# Nanobody substitutions against a bacterial lipoprotein

The target is a lipoprotein from Betaproteobacteria, or possibly one domain of it.

Target sequence: MTGCASVEMIKASPEKISSINGKTLTTVNYEKPDFIASTPEKAMFGVLGVIAMVSAGNDLVKNNNIDDPAVMLTKELKNKLADRLKSKEIKEVINLSDDSTNEIKKTVEAGSLVFDVKTLGWTFNYFPTNWTHYRVIYSARARLLDPVDGKIIAQVPCTYVSDDEKTAASYDQLTANNASLLKEKLTAAAKACGTIFEQNIFAG

Starting nanobody (VHH): EVQLQASGGGLVQAGGSLRLSCAASRSISDFFALGWYRQAPGKQRELVASIMWDGVTNYPDSVKGRFAISRDNAENTVYLQMNSLKPEDTAVYYCNTATWSGRQFWGQGTQVTVSS

Computed backbone of the complex, before any changes:
């Protein structure tokens, strides 16, 4: 995803970890982002068709109760991070609309470290050579922040693509049965990104 | 905030070629879609070419095979190569972009005039 391409990898140094041990860990998640359901009939309208792709994608997410993978990622990682940081308490902030360090500082307890996971983009798109079949694409970013100084201690991007042409599903297959296959592919994306985040937050 | 600057328009004889450029004030790799539209006097603005973030292009039948959209991420520029131009291609040409949330940004137009 183009948004993920601009996200710099920053790993937490052992020296920095030593200086922040014992702080409360606050996890932050964000409002569910727009989903882009990129289909050939909407793509025929070019750039203006993206409005309809977003509308269709958000309806699909709402009607099938599709969760933001970043929430699962936070749940799976928070205890491991708290153990590594020797945090005695984990707190939670959800549905934030703005990921700037100034806005995060307003919502978290003074002296708390922040772990956030943000979905930067989630979509499915057809193949140029096969317009009836789709790959699921997921991009996310995890950060460890100290809001007192506004410094990013760690920042890790992830991009996941579900399929090639041989393994891709049709639109009907993805969306059948309360979008169970789409949900399965998004869960796989979250698990892949979780591994990447776990491996890359700390330098040592 | 995104600034788009379209250029390369002008007067050309039928059968000729032009290349339009659209320079962006930030990385074009950040957008879901980039494209060109045109508007002739008294007509609705219409799609000419689009390119998605993954390289998928779309053209209406009226220009397919004659026009090609491309991008250069290093130069932050989108191009429209127009070949075999016809008087019917006379219009103001606009470039635009959409973000991953569907937000649109438009450039100023550049006039293309094709004489018979």
């Amino acid at each position: 995803m183009t948004g993920c391409a601009s996200v710099e990898m920053i790993k937490a140094s052992p020296e920095k970890i030593s200086s922040i041990n014992g702080k409360t860990l606050t996890t932050v998640n964000y409002e569910k982002p727009d989903f882009i359901a990129s289909t050939p009939e909407k793509a025929m309208f070019g750039v203006l068709g993206v409005i309809a792709m977003v509308s269709a994608g958000n309806d699909l997410v709402k009607n099938n109760n599709i969760d933001d993978p970043a929430v699962m990622l936070t749940k799976e990682l928070k205890n491991k991070l708290a153990d590594r940081l020797k945090s005695k308490e984990i707190k939670e902030v959800i549905n934030l609309s703005d990921d700037s360090t100034n806005e995060i500082k307003k919502t978290v307890e003074a002296g708390s470290l922040v772990f956030d996971v943000k979905t930067l983009g989630w979509t499915f798109n057809y193949f140029p050579t096969n317009w009836t079949h789709y790959r699921v694409i997921y991009s996310a970013r995890a950060r460890l922040l100290d809001p007192v100084d506004g410094k990013i201690i760690a920042q890790v991007p992830c991009t996941y693509v579900s399929d090639d042409e041989k393994t891709a599903a049709s639109y009907d297959q993805l969306t059948a049965n309360n979008a169970s296959l789409l949900k399965e592919k998004l869960t796989a994306a979250a698990k892949a990104c979780g591994t990447i985040f776990e491996q890359n937050i700390f330098a040592g | 905030e995104v600034q788009l600057q379209a250029s390369g328009g002008g007067l050309v004889q039928a059968g000729g070629s032009l290349r339009l450029s659209c320079a962006a004030s930030r990385s074009i790799s950040d957008f879901f879609a980039l494209g060109w539209y045109r508007q002739a006097p008294g007509k609705q603005r219409e799609l000419v070419a689009s390119i998605m973030w993954d390289g998928v292009t779309n053209y209406p039948d009226s220009v397919k095979g004659r026009f090609a959209i491309s991008r250069d991420n290093a130069e932050n520029t989108v191009y429209l190569q127009m070949n075999s131009l016809k008087p019917e291609d006379t219009a103001v040409y606009y470039c635009n972009t959409a973000t991953w949330s569907g937000r649109q940004f438009w450039g100023q137009g550049t006039q293309v005039t094709v004489s018979s």

The target's site combines a largely hydrophobic helical stretch around V47, neighbouring strands bearing I36, T123 and R135, and the N-terminal loop. Numbering runs sequentially along each chain, without an antibody scheme. All structures and binding changes here are computed, not measured.

## 1. D30->S + N96->M

Problem: What verdict would you give D30->S + N96->M for binding the target?

Solution: Very unfavourable; predicted binding drops sharply. Originally, the backbone of D30 in CDR1 hydrogen-bonds to target T2, and N96 in CDR3 rests against target V47. The variant has no reliable pose, and either substitution could be responsible.

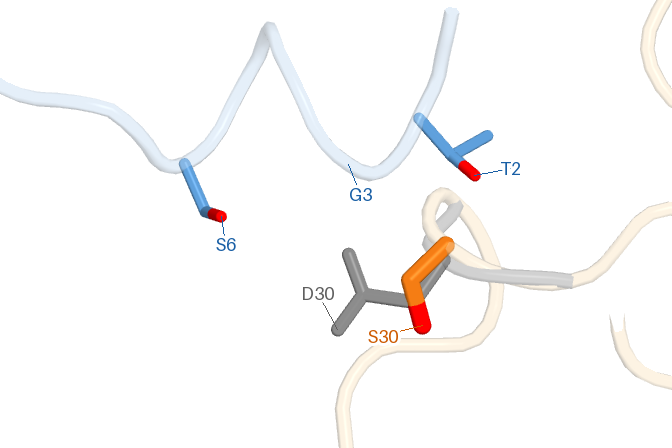
D30->S overlaid on the earlier pose near target T2, G3 and S6, with the old side chain gray, the new orange and target residues blue. Only one of the repeated predictions is pictured each time, with dashes for its possible hydrogen bonds; the text counts only contacts that most of the models share.

## 2. L34->I

Problem: Does binding get worse or better with L34->I?

Solution: Worse, most likely. L34 in CDR1 only grazes target V47, yet with isoleucine the binder cannot be placed confidently. The contacts do not explain this; branching near the backbone may disturb the binder's own packing.

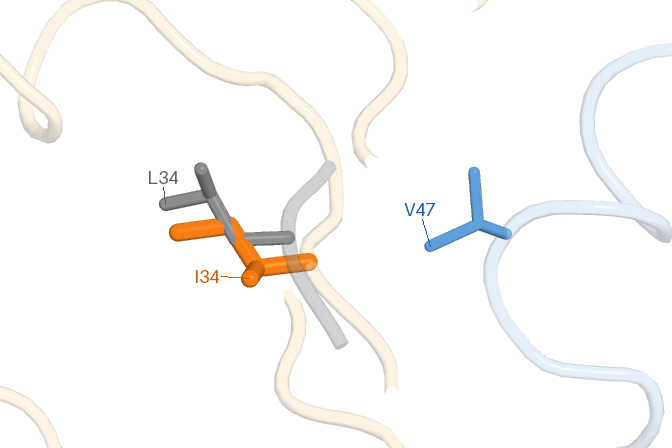
L34->I beside target V47.

## 3. W100->F

Problem: Might W100->F be expected to bind more poorly?

Solution: Yes, much poorer binding is expected. W100 in CDR3 lies against target M1, I36 and T123. Phenylalanine gives no dependable pose, perhaps because its smaller ring cannot span that surface.

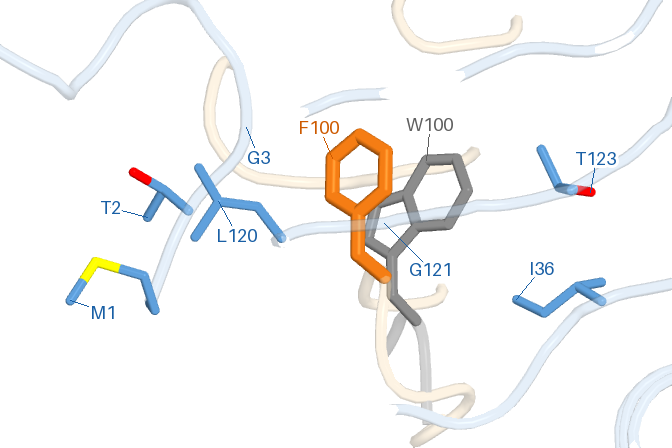
W100->F near target M1, I36 and T123.

## 4. D30->A + S50->R

Problem: Does D30->A + S50->R improve binding, or is it a liability?

Solution: It is predicted to be a major liability. D30 starts with a backbone bond to target T2, while S50 in CDR2 sits against target G46. The new pose is uncertain. Arginine may be too large and charged here, though its effect is not isolated.

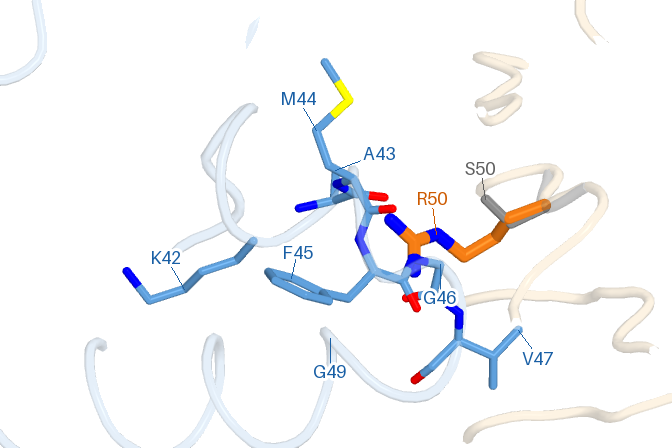
S50->R overlaid on the earlier pose near target F45, G46 and V47.

## 5. A33->Y

Problem: What happens to binding with A33->Y?

Solution: It likely falls steeply. A33 in CDR1 touches target V47, and no convincing complex emerges with tyrosine. Its long, rigid ring probably cannot fit against the helix.

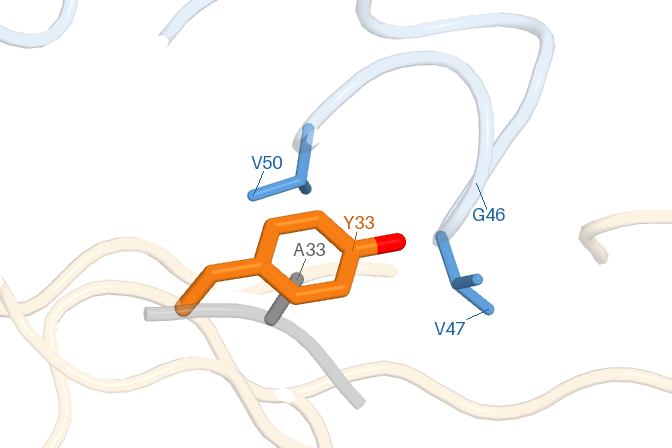
A33->Y near target G46, V47 and V50.

## 6. F32->A + N58->I

Problem: Following F32->A + N58->I, how does binding compare with the best design so far?

Solution: Predicted binding is far worse. F32 in CDR1 covers target I36, V50 and M53, and N58 in CDR2 hydrogen-bonds to the target's A43 backbone. The pair removes both an aromatic ring and a polar amide, leaving no reliable pose; either loss could matter.

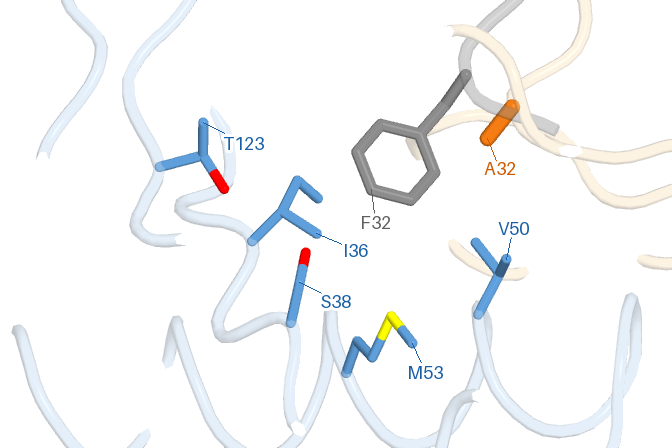
F32->A near target I36, V50 and M53.

## 7. F31->Y + A98->I

Problem: How would you judge F31->Y + A98->I for binding?

Solution: Very unfavourable, by prediction. F31 in CDR1 brushes target T2, and A98 in CDR3 meets target V50. The variant's placement is uncertain. Isoleucine may crowd the helix, but the added tyrosine hydroxyl cannot be excluded as a cause.

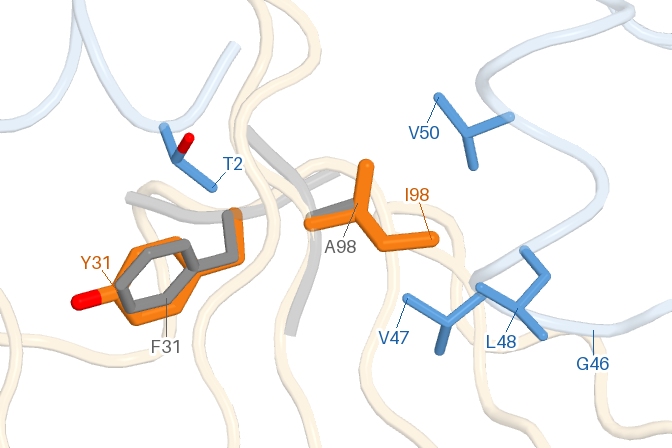
F31->Y + A98->I overlaid on the earlier pose near target T2, V47 and V50.

## 8. G35->S + D54->E

Problem: Is binding worse or better with G35->S + D54->E?

Solution: Much worse, most likely. G35 in CDR1 scarcely reaches target V47; D54 in CDR2 hydrogen-bonds to target N125 and forms a salt bridge with target R135. No trustworthy pose results. Glutamate keeps the charge but may overreach, or serine may crowd the space glycine leaves.

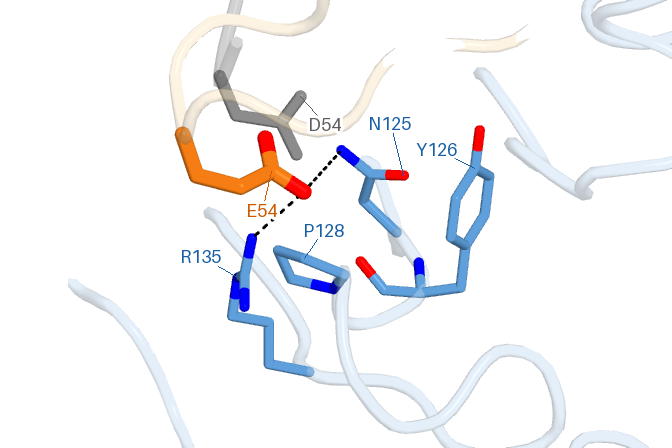
D54->E near target N125 and R135.

## 9. N58->Y + Q104->W

Problem: Might N58->Y + Q104->W bind more poorly?

Solution: Yes, far poorer binding is expected. N58 hydrogen-bonds to the target's A43 backbone, while Q104 in CDR3 touches target V47 and bonds to its backbone. With aromatics replacing these amides, the pose is unresolved; either ring might be too bulky.

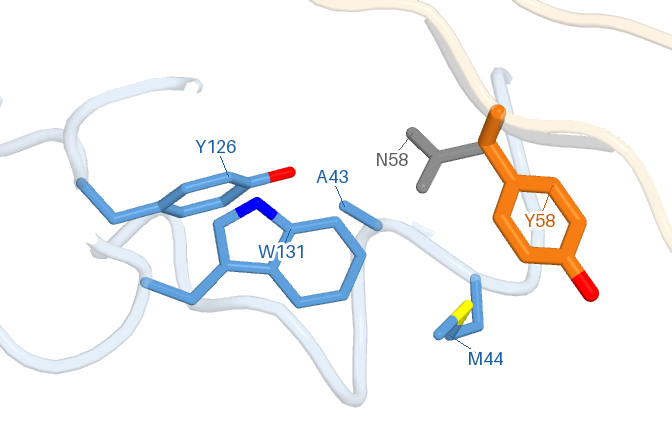
N58->Y overlaid on the earlier pose near target A43, M44 and Y126.

## 10. F31->L + W100->M

Problem: Is F31->L + W100->M an improvement or a liability?

Solution: A predicted liability. Position 31 goes from grazing target T2 to having no consistent contact. Methionine only skims target I36 and L120, where tryptophan lay against M1, I36 and T123. Together with variant 3, this suggests that tryptophan's breadth matters.

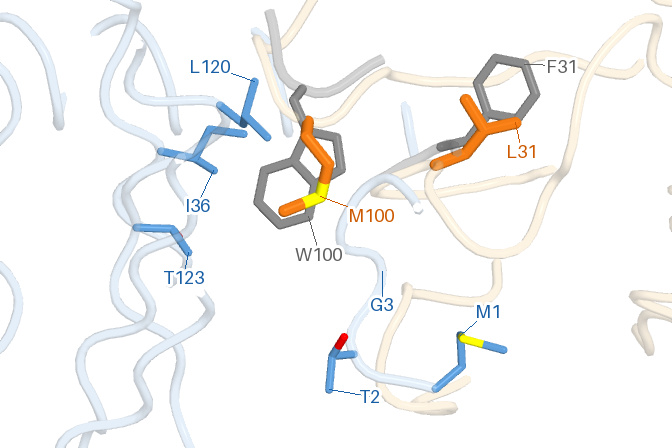
F31->L + W100->M near target T2, I36, L120 and T123.

## 11. Q104->V

Problem: What happens to binding with Q104->V?

Solution: It likely goes up. Valine gives up glutamine's hydrogen bond to the target's V47 backbone but nestles against target V47, L48 and I51. A compact nonpolar side chain appears to suit this greasy helix face better. This variant becomes the best design so far.

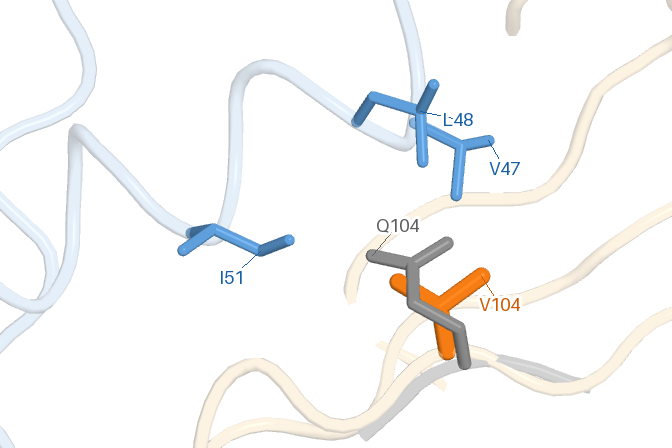
Q104->V against target V47, L48 and I51.

## 12. W53->R

Problem: Following W53->R, how does binding compare with the best design so far?

Solution: It is predicted to be far worse. W53 in CDR2 leans on target I137, whereas arginine yields no credible pose. Losing the ring while bringing positive charge near target R135 may be the cause.

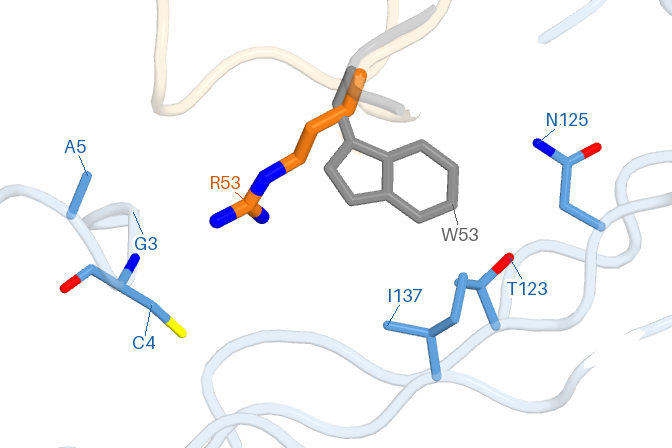
W53->R overlaid on the earlier pose near target T123, N125 and I137.

## 13. S50->D

Problem: What is your verdict on S50->D for binding?

Solution: Very unfavourable; computed binding falls sharply. Aspartate touches target G46 just as serine does, so contacts alone do not explain the drop. Burying a charge against the helix may be costly, which would also fit arginine in variant 4.

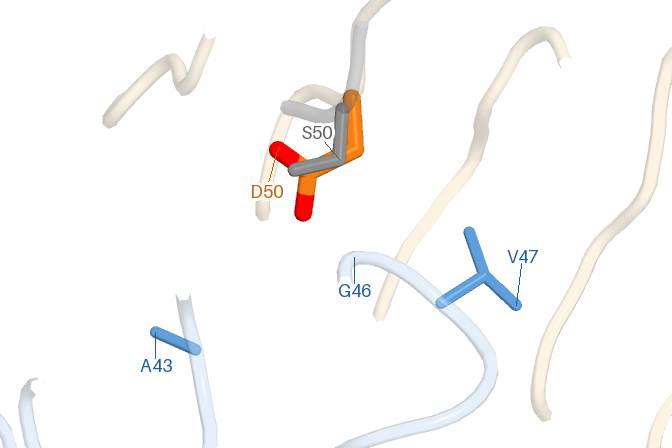
S50->D near target A43, G46 and V47.

## 14. A33->I + V56->I

Problem: Does binding get worse or better with A33->I + V56->I?

Solution: Better, most likely. I33 keeps target V47 and adds G46, suggesting room for an aliphatic group where tyrosine fares badly. I56 in CDR2 retains valine's contacts with target Y126 and P128.

Elsewhere, F32 gains target S38, and W53 gains target R135 and a hydrogen bond to target N125, which D54 loses. S50 and M52 leave target G46 and A43, respectively. Neither substitution can be credited alone, and both carry forward.

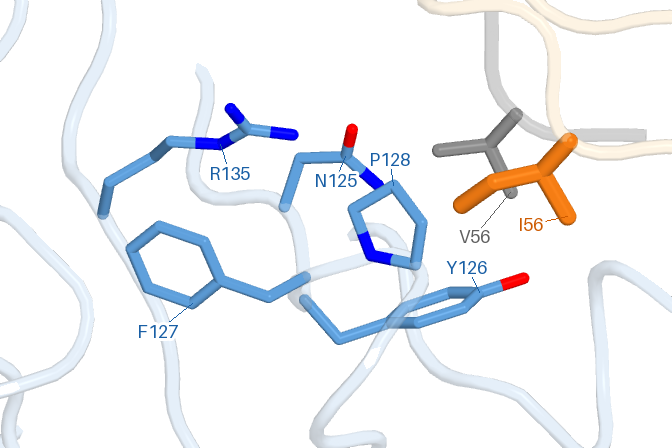
V56->I near target Y126 and P128.

## 15. W53->A

Problem: Would you expect W53->A to bind more poorly?

Solution: Yes, far poorer binding is predicted. Tryptophan's contacts with target R135 and I137 and its bond to N125 give way to a glancing touch on target M1. D54 regains its bond to target N125, but this apparently cannot make up for the missing ring.

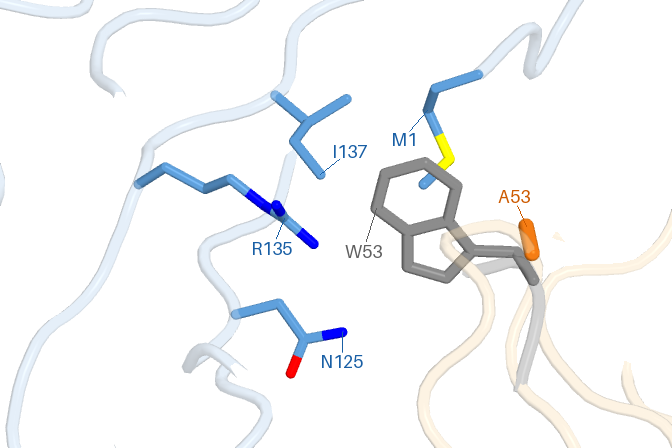
W53->A near target M1, N125, R135 and I137.

## 16. L34->M + W53->F

Problem: Does L34->M + W53->F help binding or hinder it?

Solution: It improves predicted binding. M34, like leucine, only grazes target V47. F53 drops tryptophan's contacts with target N125 and R135, but keeps I137, adds T123 and forms a backbone-to-backbone hydrogen bond with target G3.

F32, I33 and M52 also pick up target M53, V50 and A43, respectively, while F32 loses target S38 and W100 loses target G3. The smaller aromatic may seat better, although methionine could contribute. Both substitutions are kept.

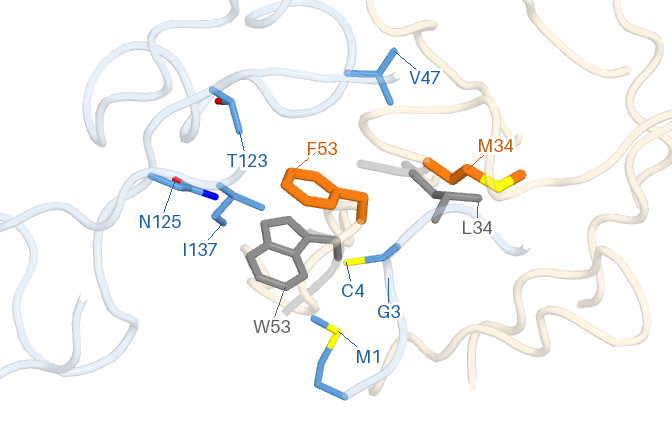
L34->M + W53->F near target G3, V47, T123 and I137.

## 17. A98->F + S101->L

Problem: What happens to binding with A98->F + S101->L?

Solution: It likely goes down. F98 adds target V54 to alanine's contact with V50, while position 101 in CDR3 loses its faint contacts with target D34 and V54. Despite gains at S29 and M52, V104 loses target V47 and L48, and N58 loses a hydrogen bond to target Y126. Bulk at 98 may displace its neighbours, consistent with variant 7, but neither variant isolates it.

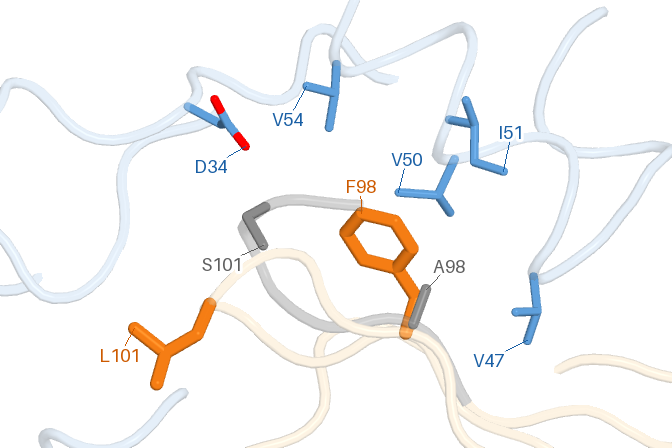
A98->F + S101->L near target D34, V50 and V54.

## What the target wants from a binder

The best design overall is variant 16, carrying A33->I + L34->M + W53->F + V56->I + Q104->V. It is predicted to bind far better than the start, with a confidently modelled interface.

Final sequence: EVQLQASGGGLVQAGGSLRLSCAASRSISDFFIMGWYRQAPGKQRELVASIMFDGITNYPDSVKGRFAISRDNAENTVYLQMNSLKPEDTAVYYCNTATWSGRVFWGQGTQVTVSS

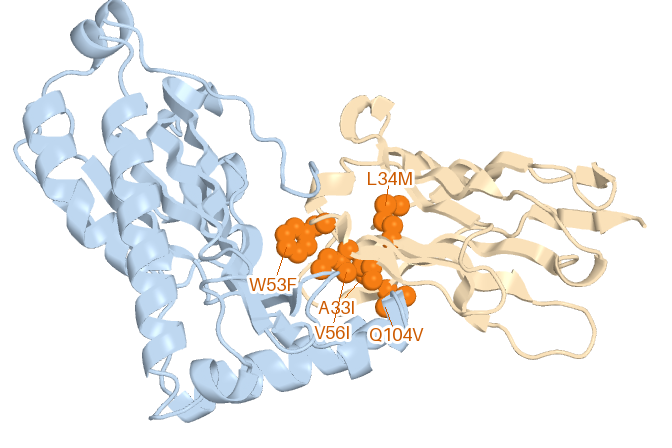
The final complex, with the target pale blue, the binder pale orange and side chains that differ from the start as orange spheres.

The predictions favor close-fitting nonpolar cover for the target's helix. Binder F32, I33, A98 and V104 supply it, helped by framework L47, W106 and Y37, which also hydrogen-bonds to the target's F45 backbone. Valine at 104 is the only gain traced to a single substitution.

On the target's strands, they favor tryptophan at binder position 100 against I36 and T123, and an aromatic at 53 against I137. The best design also keeps D54 paired with target N125 and R135, while I56 and N58 meet target Y126.

They disfavor charge at binder position 50, tyrosine at 33, isoleucine at 34, arginine or alanine at 53, and smaller residues at 100. Enlarging 98 or replacing F32, D54 or N58 also looks risky, though that evidence comes only from paired substitutions.